# Design review: a minibinder against YtxJ

The target is the bacillithiol system redox-active protein YtxJ from Bacillales: MGGKRVKKIAEQKQLFDAIEENGEILLFKNSTTCPISSNAFDEFKAFATEHPEVPVYYLNVQEARPLSEYVATYWDVKHESPQALLLTASEAKWHTSHSDITEQTLEKTIL

The starting design is an 81-residue minibinder: PSLEELKNELLRLFIKLAKFPNPSFRGVLKKAKKLIRAVIDLAENNPGDRKKAEEYKKELREIMKDLREKIKQGEEEEANQ

Structure prediction before any mutation:
């Protein structure tokens, strides 16, 4: 269920392919070794299941450090993990991190 | 072409160049991103400012030339790998 709704990316090309296809994407930075990140990821996946019209993607920081650093540099958003970001090609419209990543917070911001 | 048409073309070129991981492209990508945001802001907040619109059209054309040159560079680097 979760894997089919939330696509993993690891490379800069994949990120911009996603933005080109959708215009605006919701990106989750996941830490595979952190219980707080696991809880936030469960919330993010629940949101994705409830809102299939929202283009959602994630990266695993441990697997994709260059992409994670690129996101922080290009959108000028301090890196956090877990972190959720609403991205277009020209701006990060919104971001939040840690325990603030809840299904409710995502719904209030994205919808 | 209109300001909106030039901005949309710049956005297309920006995304195409951004797919290349070459770090030497980051400067022009950042500059293009800022200009796209400025044009969007003008359209939302001061759409009647024809002088500023013409200034942005000039900047858009100049940066698009640079992006096209760098896209060709990125394509050549991929072809040589």
């Amino acid at each position: 269920m979760g894997g089919k709704r939330v696509k993993k990316i690891a490379e800069q090309k994949q990120l911009f392919d996603a933005i080109e296809e959708n215009g605006e994407i919701l990106l989750f930075k996941n830490s595979t070794t952190c219980p707080i990140s696991s809880n936030a990821f469960d919330e993010f996946k629940a949101f994705a299941t409830e809102h299939p019209e929202v283009p959602v993607y994630y990266l695993n920081v441990q697997e994709a450090r260059p992409l994670s650093e690129y996101v922080a540099t290009y959108w000028d958003v301090k890196h956090e993990s877990p972190q959720a970001l609403l991205l277009t090609a020209s701006e990060a419209k919104w971001h939040t991190s840690h325990s603030d990543i809840t299904e409710q917070t995502l719904e209030k911001t994205i919808l | 072409p209109s300001l909106e048409e030039l901005k949309n073309e710049l956005l297309r070129l920006f995304i195409k160049l951004a797919k290349f991981p070459n770090p030497s492209f980051r400067g022009v990508l950042k500059k293009a991103k800022k200009l796209i945001r400025a044009v969007i802001d003008l359209a939302e907040n001061n759409p009647g400012d024809r002088k500023k619109a013409e200034e942005y059209k000039k900047e858009l054309r100049e940066i698009m030339k640079d992006l096209r040159e760098k896209i060709k560079q990125g394509e050549e680097e991929e072809a040589n790998q």

The site combines a helical stretch of the target, where Phe16 lies among the polar Gln12, Lys13, Asp17 and Glu20, with another helical stretch around Tyr74 and a loop, Ala89 and Ser90, that leads into a strand at Glu91. At the start, the binder's first helix lies against the Phe16 region and Ala89, while its second helix meets Tyr74, Ser90 and Glu91.

Every effect reported here rests on how a structure prediction rates the interface, so structures and outcomes alike are computed, not measured. Each round makes a replacement in the binder and compares it with the parent sequence, the best design up to that point.

## Round 1: p.Ala18Tyr

Binder Ala18, in the first helix, rests against target Phe16 and makes a backbone hydrogen bond to Gln12. With tyrosine here, the design is predicted to bind worse. The variant cannot be placed reliably on the target, so its contacts are unknown, but a large ring probably does not fit where a methyl group sat.

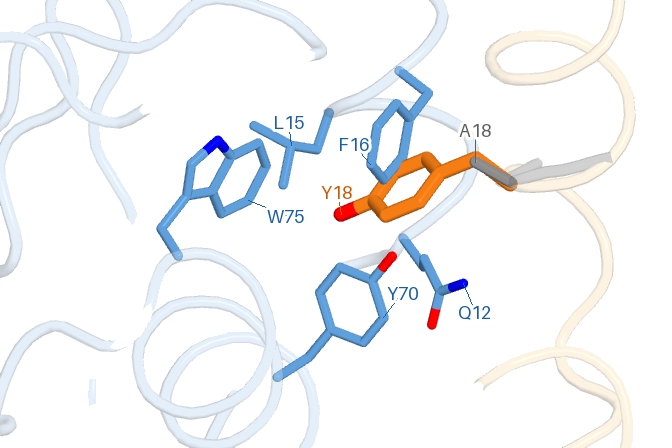
The p.Ala18Tyr variant is overlaid on the parent pose, with the old side chain gray, the new one orange, and target Gln12, Leu15, Phe16, Tyr70 and Trp75 blue. Dashes in these pictures mark polar contacts in a single prediction; the text goes by what most predictions agree on, which may be fewer bonds.

## Round 2: p.Lys19Phe

Binder Lys19, at the end of the first helix, lies along target Lys13, Phe16 and Asp17 and forms salt bridges with Asp17 and Glu20. Replacing it with phenylalanine is computed to be unfavorable, and no dependable binding arrangement emerges. An aromatic ring could in principle pair with Phe16, but it offers the acidic residues no opposite charge, which is the likely cost.

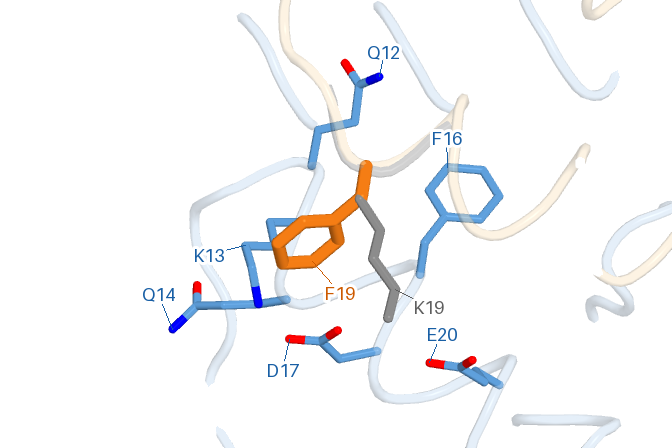
An overlay of p.Lys19Phe on the parent pose shows target Lys13, Phe16, Asp17 and Glu20.

## Round 3: p.Lys19Asn

Asparagine, small and polar, replaces the lysine that pairs with target Asp17 and Glu20. The modelled interaction gets weaker, and the binder's position becomes uncertain. Asparagine can donate hydrogen bonds but is short and neutral, which suggests that polarity alone is not enough here.

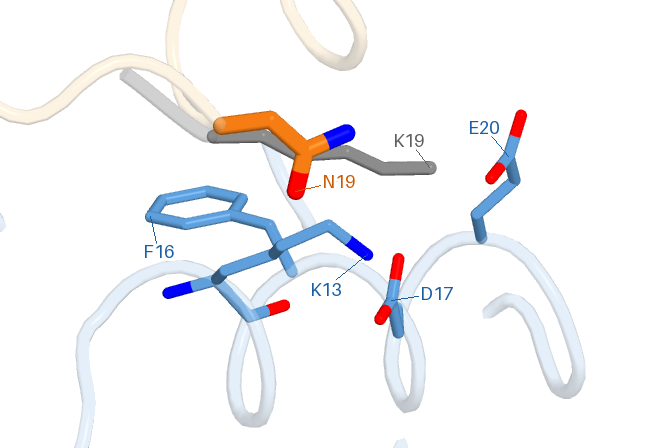
The p.Lys19Asn variant is set on the parent pose beside target Lys13, Phe16, Asp17 and Glu20.

## Round 4: p.Lys19Leu

Leucine takes the place of binder Lys19, which leans on target Phe16 as well as engaging the neighboring acids. This variant is predicted to bind worse and has no well-defined docking. Leucine can imitate the hydrocarbon stem of lysine, so the result points to a need for the charged tip.

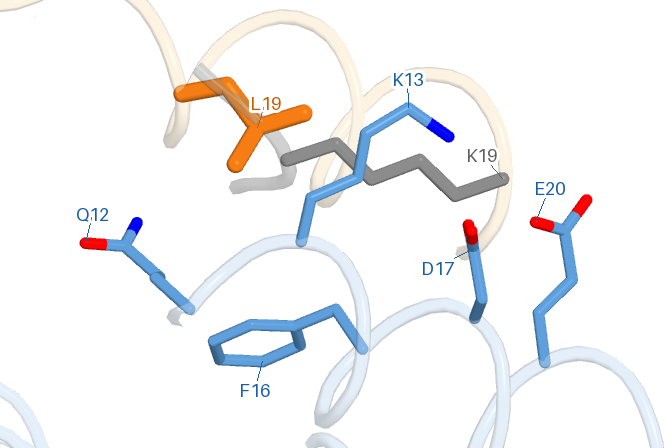
A close-up shows p.Lys19Leu with target Gln12, Lys13, Phe16, Asp17 and Glu20.

## Round 5: p.Lys19His

Histidine is put at the same position, where lysine reaches target Asp17 and Glu20. The computed effect is unfavorable, with a complex too uncertain to read for contacts. Histidine is shorter than lysine and mostly uncharged near neutral pH, so it probably cannot maintain the salt bridges.

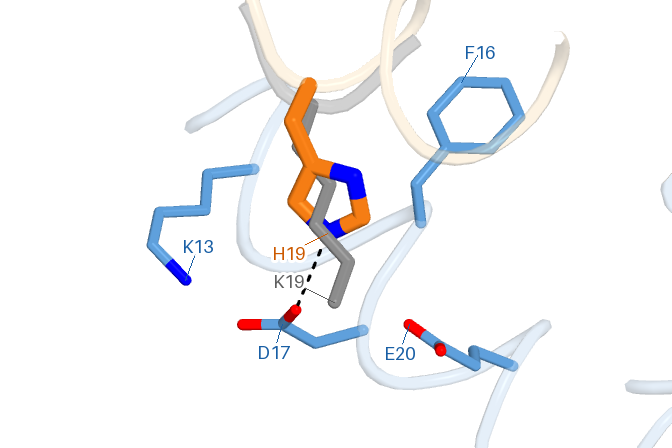
Target Lys13, Phe16, Asp17 and Glu20 are drawn around p.Lys19His.

## Round 6: p.Phe25Tyr

Binder Phe25, in the second helix, has no consistent contact with the target, and tyrosine adds a hydroxyl to its ring. Predicted binding is essentially unchanged, and the parent sequence keeps phenylalanine. The tyrosine finds no lasting partner either, presumably because this position lies outside the interface.

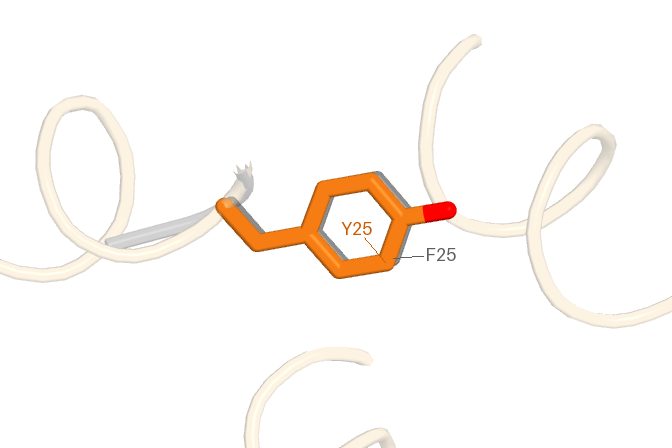
The p.Phe25Tyr replacement is shown with no target residue near enough to draw.

## Round 7: p.Arg37Val

Binder Arg37, in the second helix, lies against target Ser90 and Glu91. Valine in its place weakens the modelled interaction and leaves the binder without a trustworthy placement. A short, neutral side chain may fail to reach these residues or complement the charge of Glu91. Its branching near the backbone also tends to suit helices poorly.

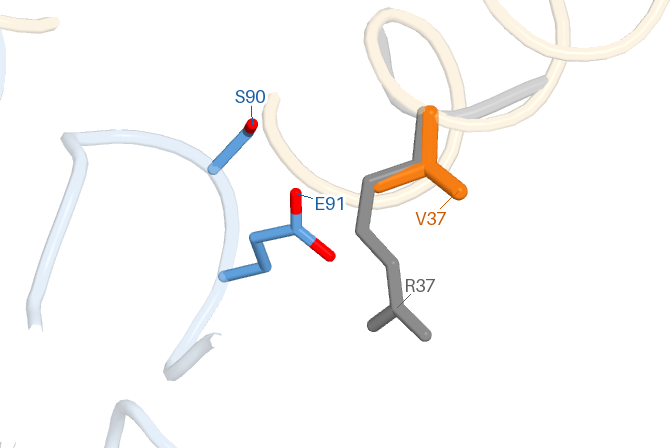
The p.Arg37Val variant is superimposed on the parent pose next to target Ser90 and Glu91.

## Round 8: p.Ile15Trp

Binder Ile15, in the first helix, contacts both target Glu20 and Ala89. The tryptophan variant is predicted to bind worse, so the starting design remains the parent sequence. No reliable geometry is available, but the indole may be too bulky for the space between the target's helix and loop.

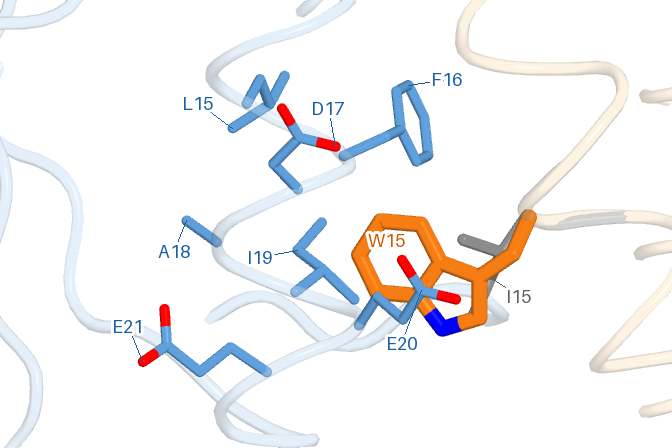
An overlay of p.Ile15Trp on the parent pose shows the target stretch from Leu15 to Glu21.

## Round 9: p.Ile40Arg

Binder Ile40, in the second helix, only grazes target Ser90. Arginine here is computed to be favorable, and p.Ile40Arg enters the parent sequence. The new side chain forms a salt bridge with target Glu91. Its length and positive charge likely turn a marginal position into a useful one, a helical turn from binder Arg37, which meets the same glutamate.

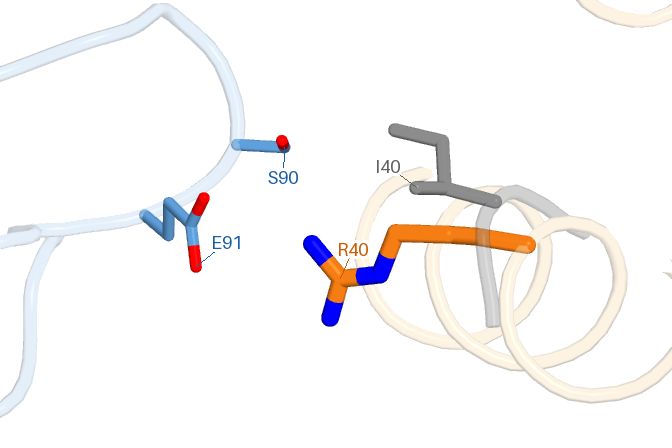
A close-up shows p.Ile40Arg with target Ser90 and Glu91.

## Round 10: p.Lys19Arg

Arginine replaces binder Lys19, keeping a positive charge at the position that touches target Lys13 and Phe16 and pairs with Asp17 and Glu20. The design is predicted to bind far worse, and its placement on the target is unresolved. Charge alone therefore seems insufficient. The longer side chain, with its broad, flat guanidinium group, may not fit where lysine's compact amine does.

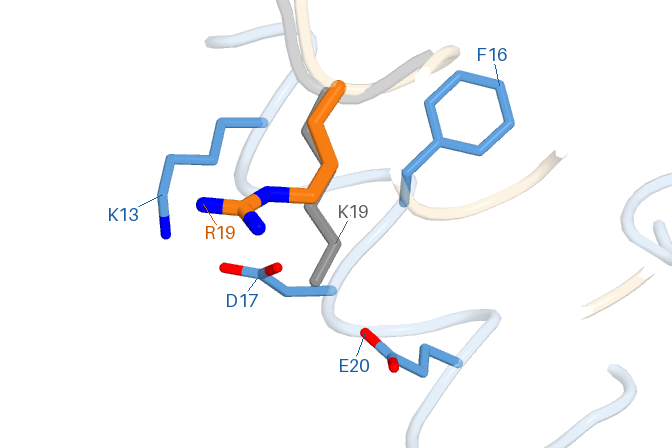
The p.Lys19Arg replacement appears among target Lys13, Phe16, Asp17 and Glu20.

## Round 11: p.Phe14Tyr

In the current parent sequence, Phe14 of the binder's first helix sits against target Tyr74 and Ala89. With tyrosine, the modelled interaction gets weaker. The new ring still touches Ala89 and hydrogen bonds to its backbone, but the Tyr74 contact is gone. That bond may not repay the lost packing and the cost of taking a hydroxyl out of water.

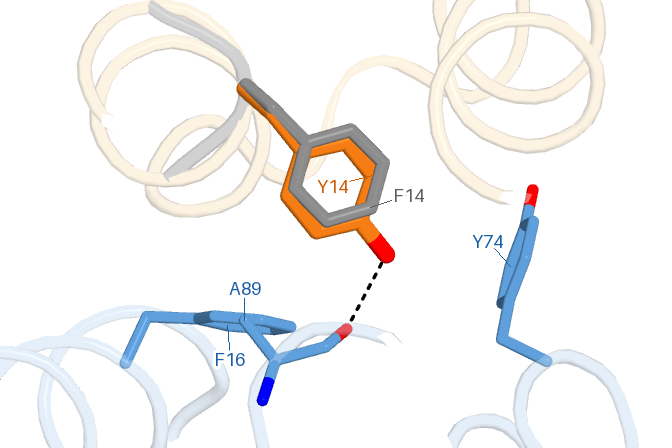
Target Phe16, Tyr74 and Ala89 are shown beside p.Phe14Tyr.

## Round 12: p.Ala18Ser

Serine adds a hydroxyl to binder Ala18, which touches target Phe16 and has a backbone hydrogen bond to Gln12. The replacement is computed to be unfavorable. Both interactions persist, so the contacts do not explain the result. One possibility is that a polar group suits the surface of Phe16 less well than a methyl does.

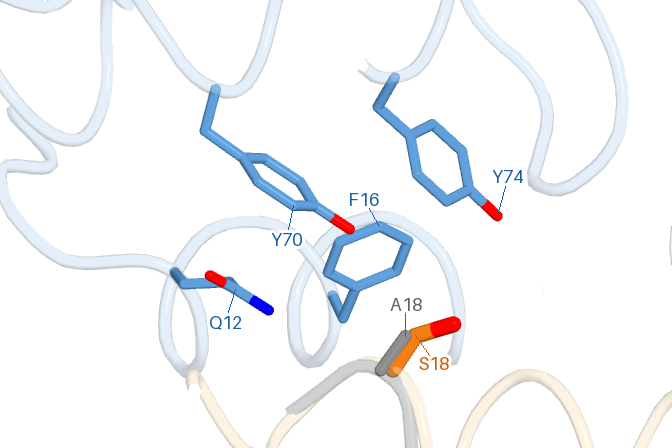
A close-up shows p.Ala18Ser with target Gln12, Phe16, Tyr70 and Tyr74.

## Round 13: p.Arg26Met

Binder Arg26, early in the second helix, makes only glancing contact with target Tyr70. With methionine, the design is predicted to bind far better, and p.Arg26Met joins p.Ile40Arg in the parent sequence.

Met26 settles against target Tyr70, Thr73 and Tyr74. Elsewhere, binder Phe14 gains contact with target Phe16, and binder Lys30 gains a hydrogen bond to the backbone of target Thr73 and a salt bridge with Asp76. A flexible, nonpolar side chain probably suits the tyrosine rings better than arginine does and may let the helix seat more closely. The benefit could come partly from these indirect contacts.

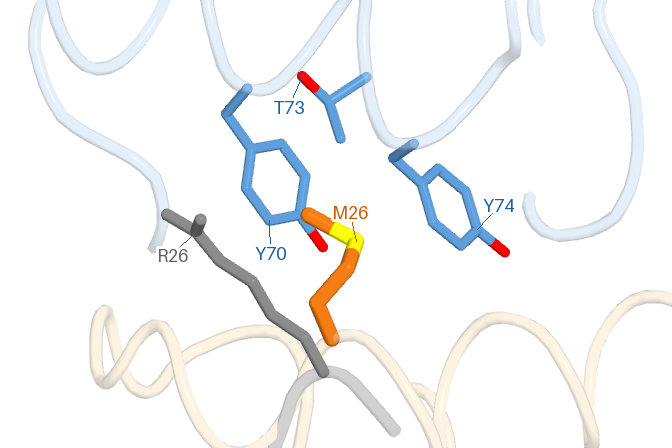
The p.Arg26Met replacement is drawn with target Tyr70, Thr73 and Tyr74.

## Round 14: p.Ala18Phe

Phenylalanine replaces binder Ala18, bringing a nonpolar ring to the position beside target Phe16 and Gln12. The modelled interaction gets much weaker, and no convincing complex forms. Together with the tyrosine and serine results, this suggests a tight space that needs a side chain both small and nonpolar.

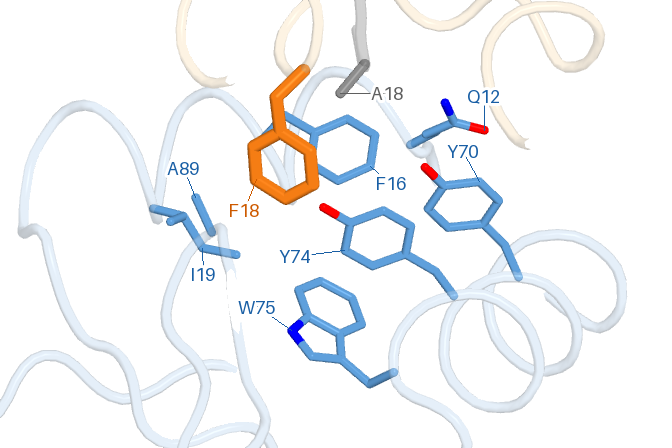
The view of p.Ala18Phe includes target Gln12, Phe16, Tyr70, Tyr74 and Trp75.

## Round 15: p.Ile36Tyr

Binder Ile36, in the second helix, rests on target Ser90. Tyrosine at this position strengthens the modelled interaction, and the parent sequence becomes p.Arg26Met + p.Ile36Tyr + p.Ile40Arg.

Tyr36 has the same partner, Ser90, and the differences lie elsewhere. Binder Phe14 now touches target Ser90, binder Leu29 meets target Tyr74, and binder Lys30 lies against target Thr73. In exchange, Phe14 leaves target Phe16 and Tyr74, and binder Lys33 loses a salt bridge with target Asp76. The larger ring may shift how the helices sit, but these mixed changes give no clear cause for the gain.

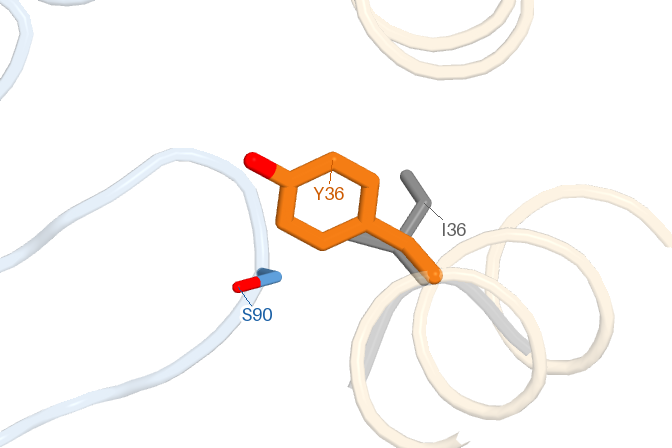
A close-up shows p.Ile36Tyr beside target Ser90.

## Round 16: p.Phe14Ile

Binder Phe14 now lies against target Ala89 and Ser90. Isoleucine leaves predicted binding about where it was, and the parent sequence retains phenylalanine. Ile14 only brushes target Tyr74 and Ala89. Since the lighter contact carries no clear penalty, hydrophobic character may matter more here than the ring itself.

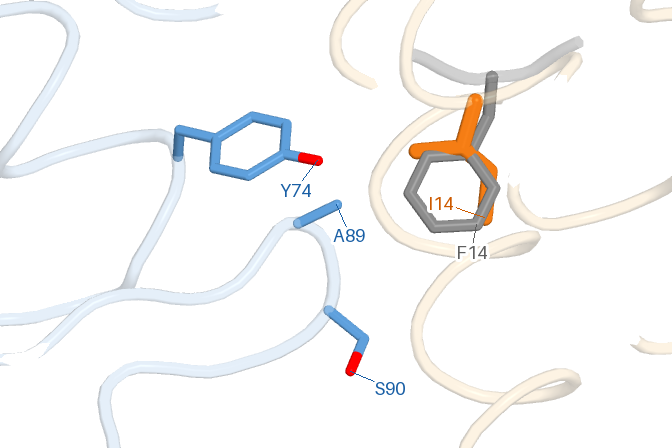
Target Tyr74, Ala89 and Ser90 are drawn with p.Phe14Ile.

## Round 17: p.Leu11Arg

Binder Leu11, in the first helix, is in marginal contact with target Ala89. Arginine is computed to be roughly neutral and is not carried forward. It skims target Ile19, Gly23 and Ala89 without forming a salt bridge. The position probably lies at the rim of the interface, where a charge can stay in water at little cost or benefit.

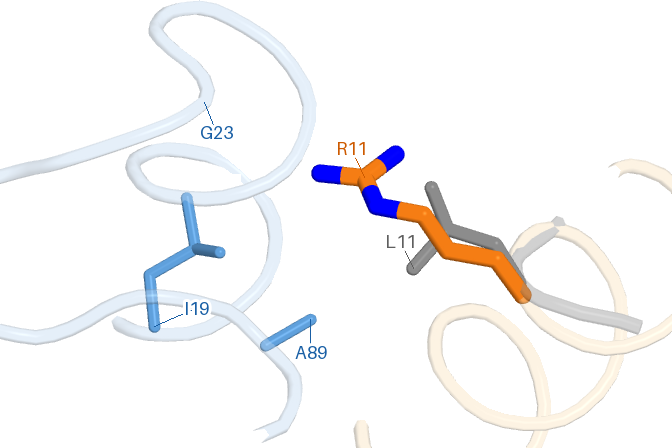
The p.Leu11Arg replacement appears with target Ile19, Gly23 and Ala89.

## Round 18: p.Phe14Gln

Glutamine puts a polar amide in place of the binder ring that contacts target Ala89 and Ser90. This variant is predicted to bind far worse, and its orientation on the target is left in doubt. With isoleucine tolerated and tyrosine disfavored, the simplest inference is that position 14 needs a fully nonpolar side chain.

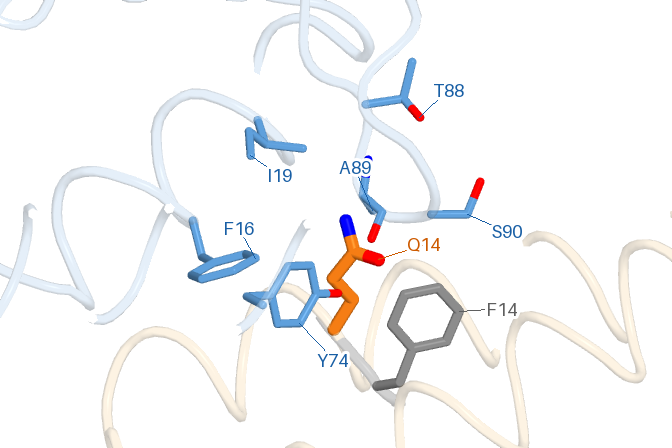
The p.Phe14Gln variant is overlaid on the parent pose with target Phe16, Ile19, Tyr74, Thr88, Ala89 and Ser90.

## The resulting design: p.Arg26Met + p.Ile36Tyr + p.Ile40Arg

The highest-ranked sequence in the series is: PSLEELKNELLRLFIKLAKFPNPSFMGVLKKAKKLYRAVRDLAENNPGDRKKAEEYKKELREIMKDLREKIKQGEEEEANQ

It is predicted to bind far better than the starting design, and its interface is modelled with confidence. All the retained replacements lie in the second helix.

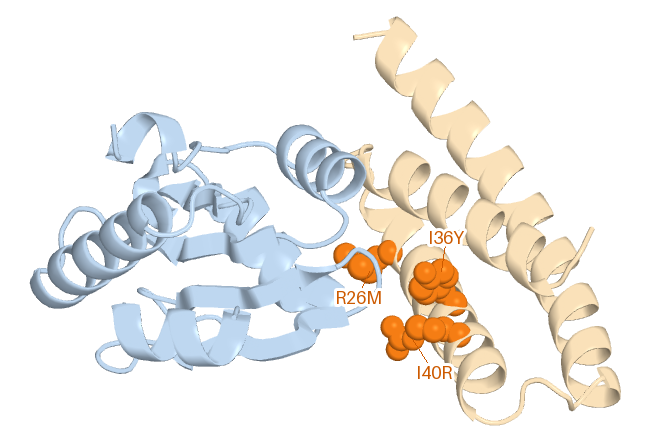
The whole final complex shows the target in pale blue and the binder in pale orange, with the side chains of p.Arg26Met + p.Ile36Tyr + p.Ile40Arg as orange spheres.

## What this target wants from a binder

On the binder's first helix, the predictions favor a close fit around target Phe16 and Ala89. Position 18 suits alanine, and position 19 suits lysine, which pairs with target Asp17 and Glu20 and outranks every alternative tried. Position 14 favors a hydrophobic residue, phenylalanine or isoleucine, while Ile15 spans target Glu20 and Ala89. Binder Ala18 and the loop residue Phe20 add backbone hydrogen bonds to target Gln12.

On the second helix, the predictions favor methionine at 26 against target Tyr70, Thr73 and Tyr74, tyrosine at 36 beside target Ser90, and arginines at 37 and 40 near target Glu91. Binder Arg37 also hydrogen bonds to the Ser90 backbone. Binder Leu29, Lys30 and Lys33 complete the contact with the target's Thr73 to Asp76 stretch, although no replacement tests them.

The predictions argue against aromatic bulk or a hydroxyl at binder position 18, tryptophan at 15, polar groups at 14, valine at 37, and exchanging Lys19, even for arginine.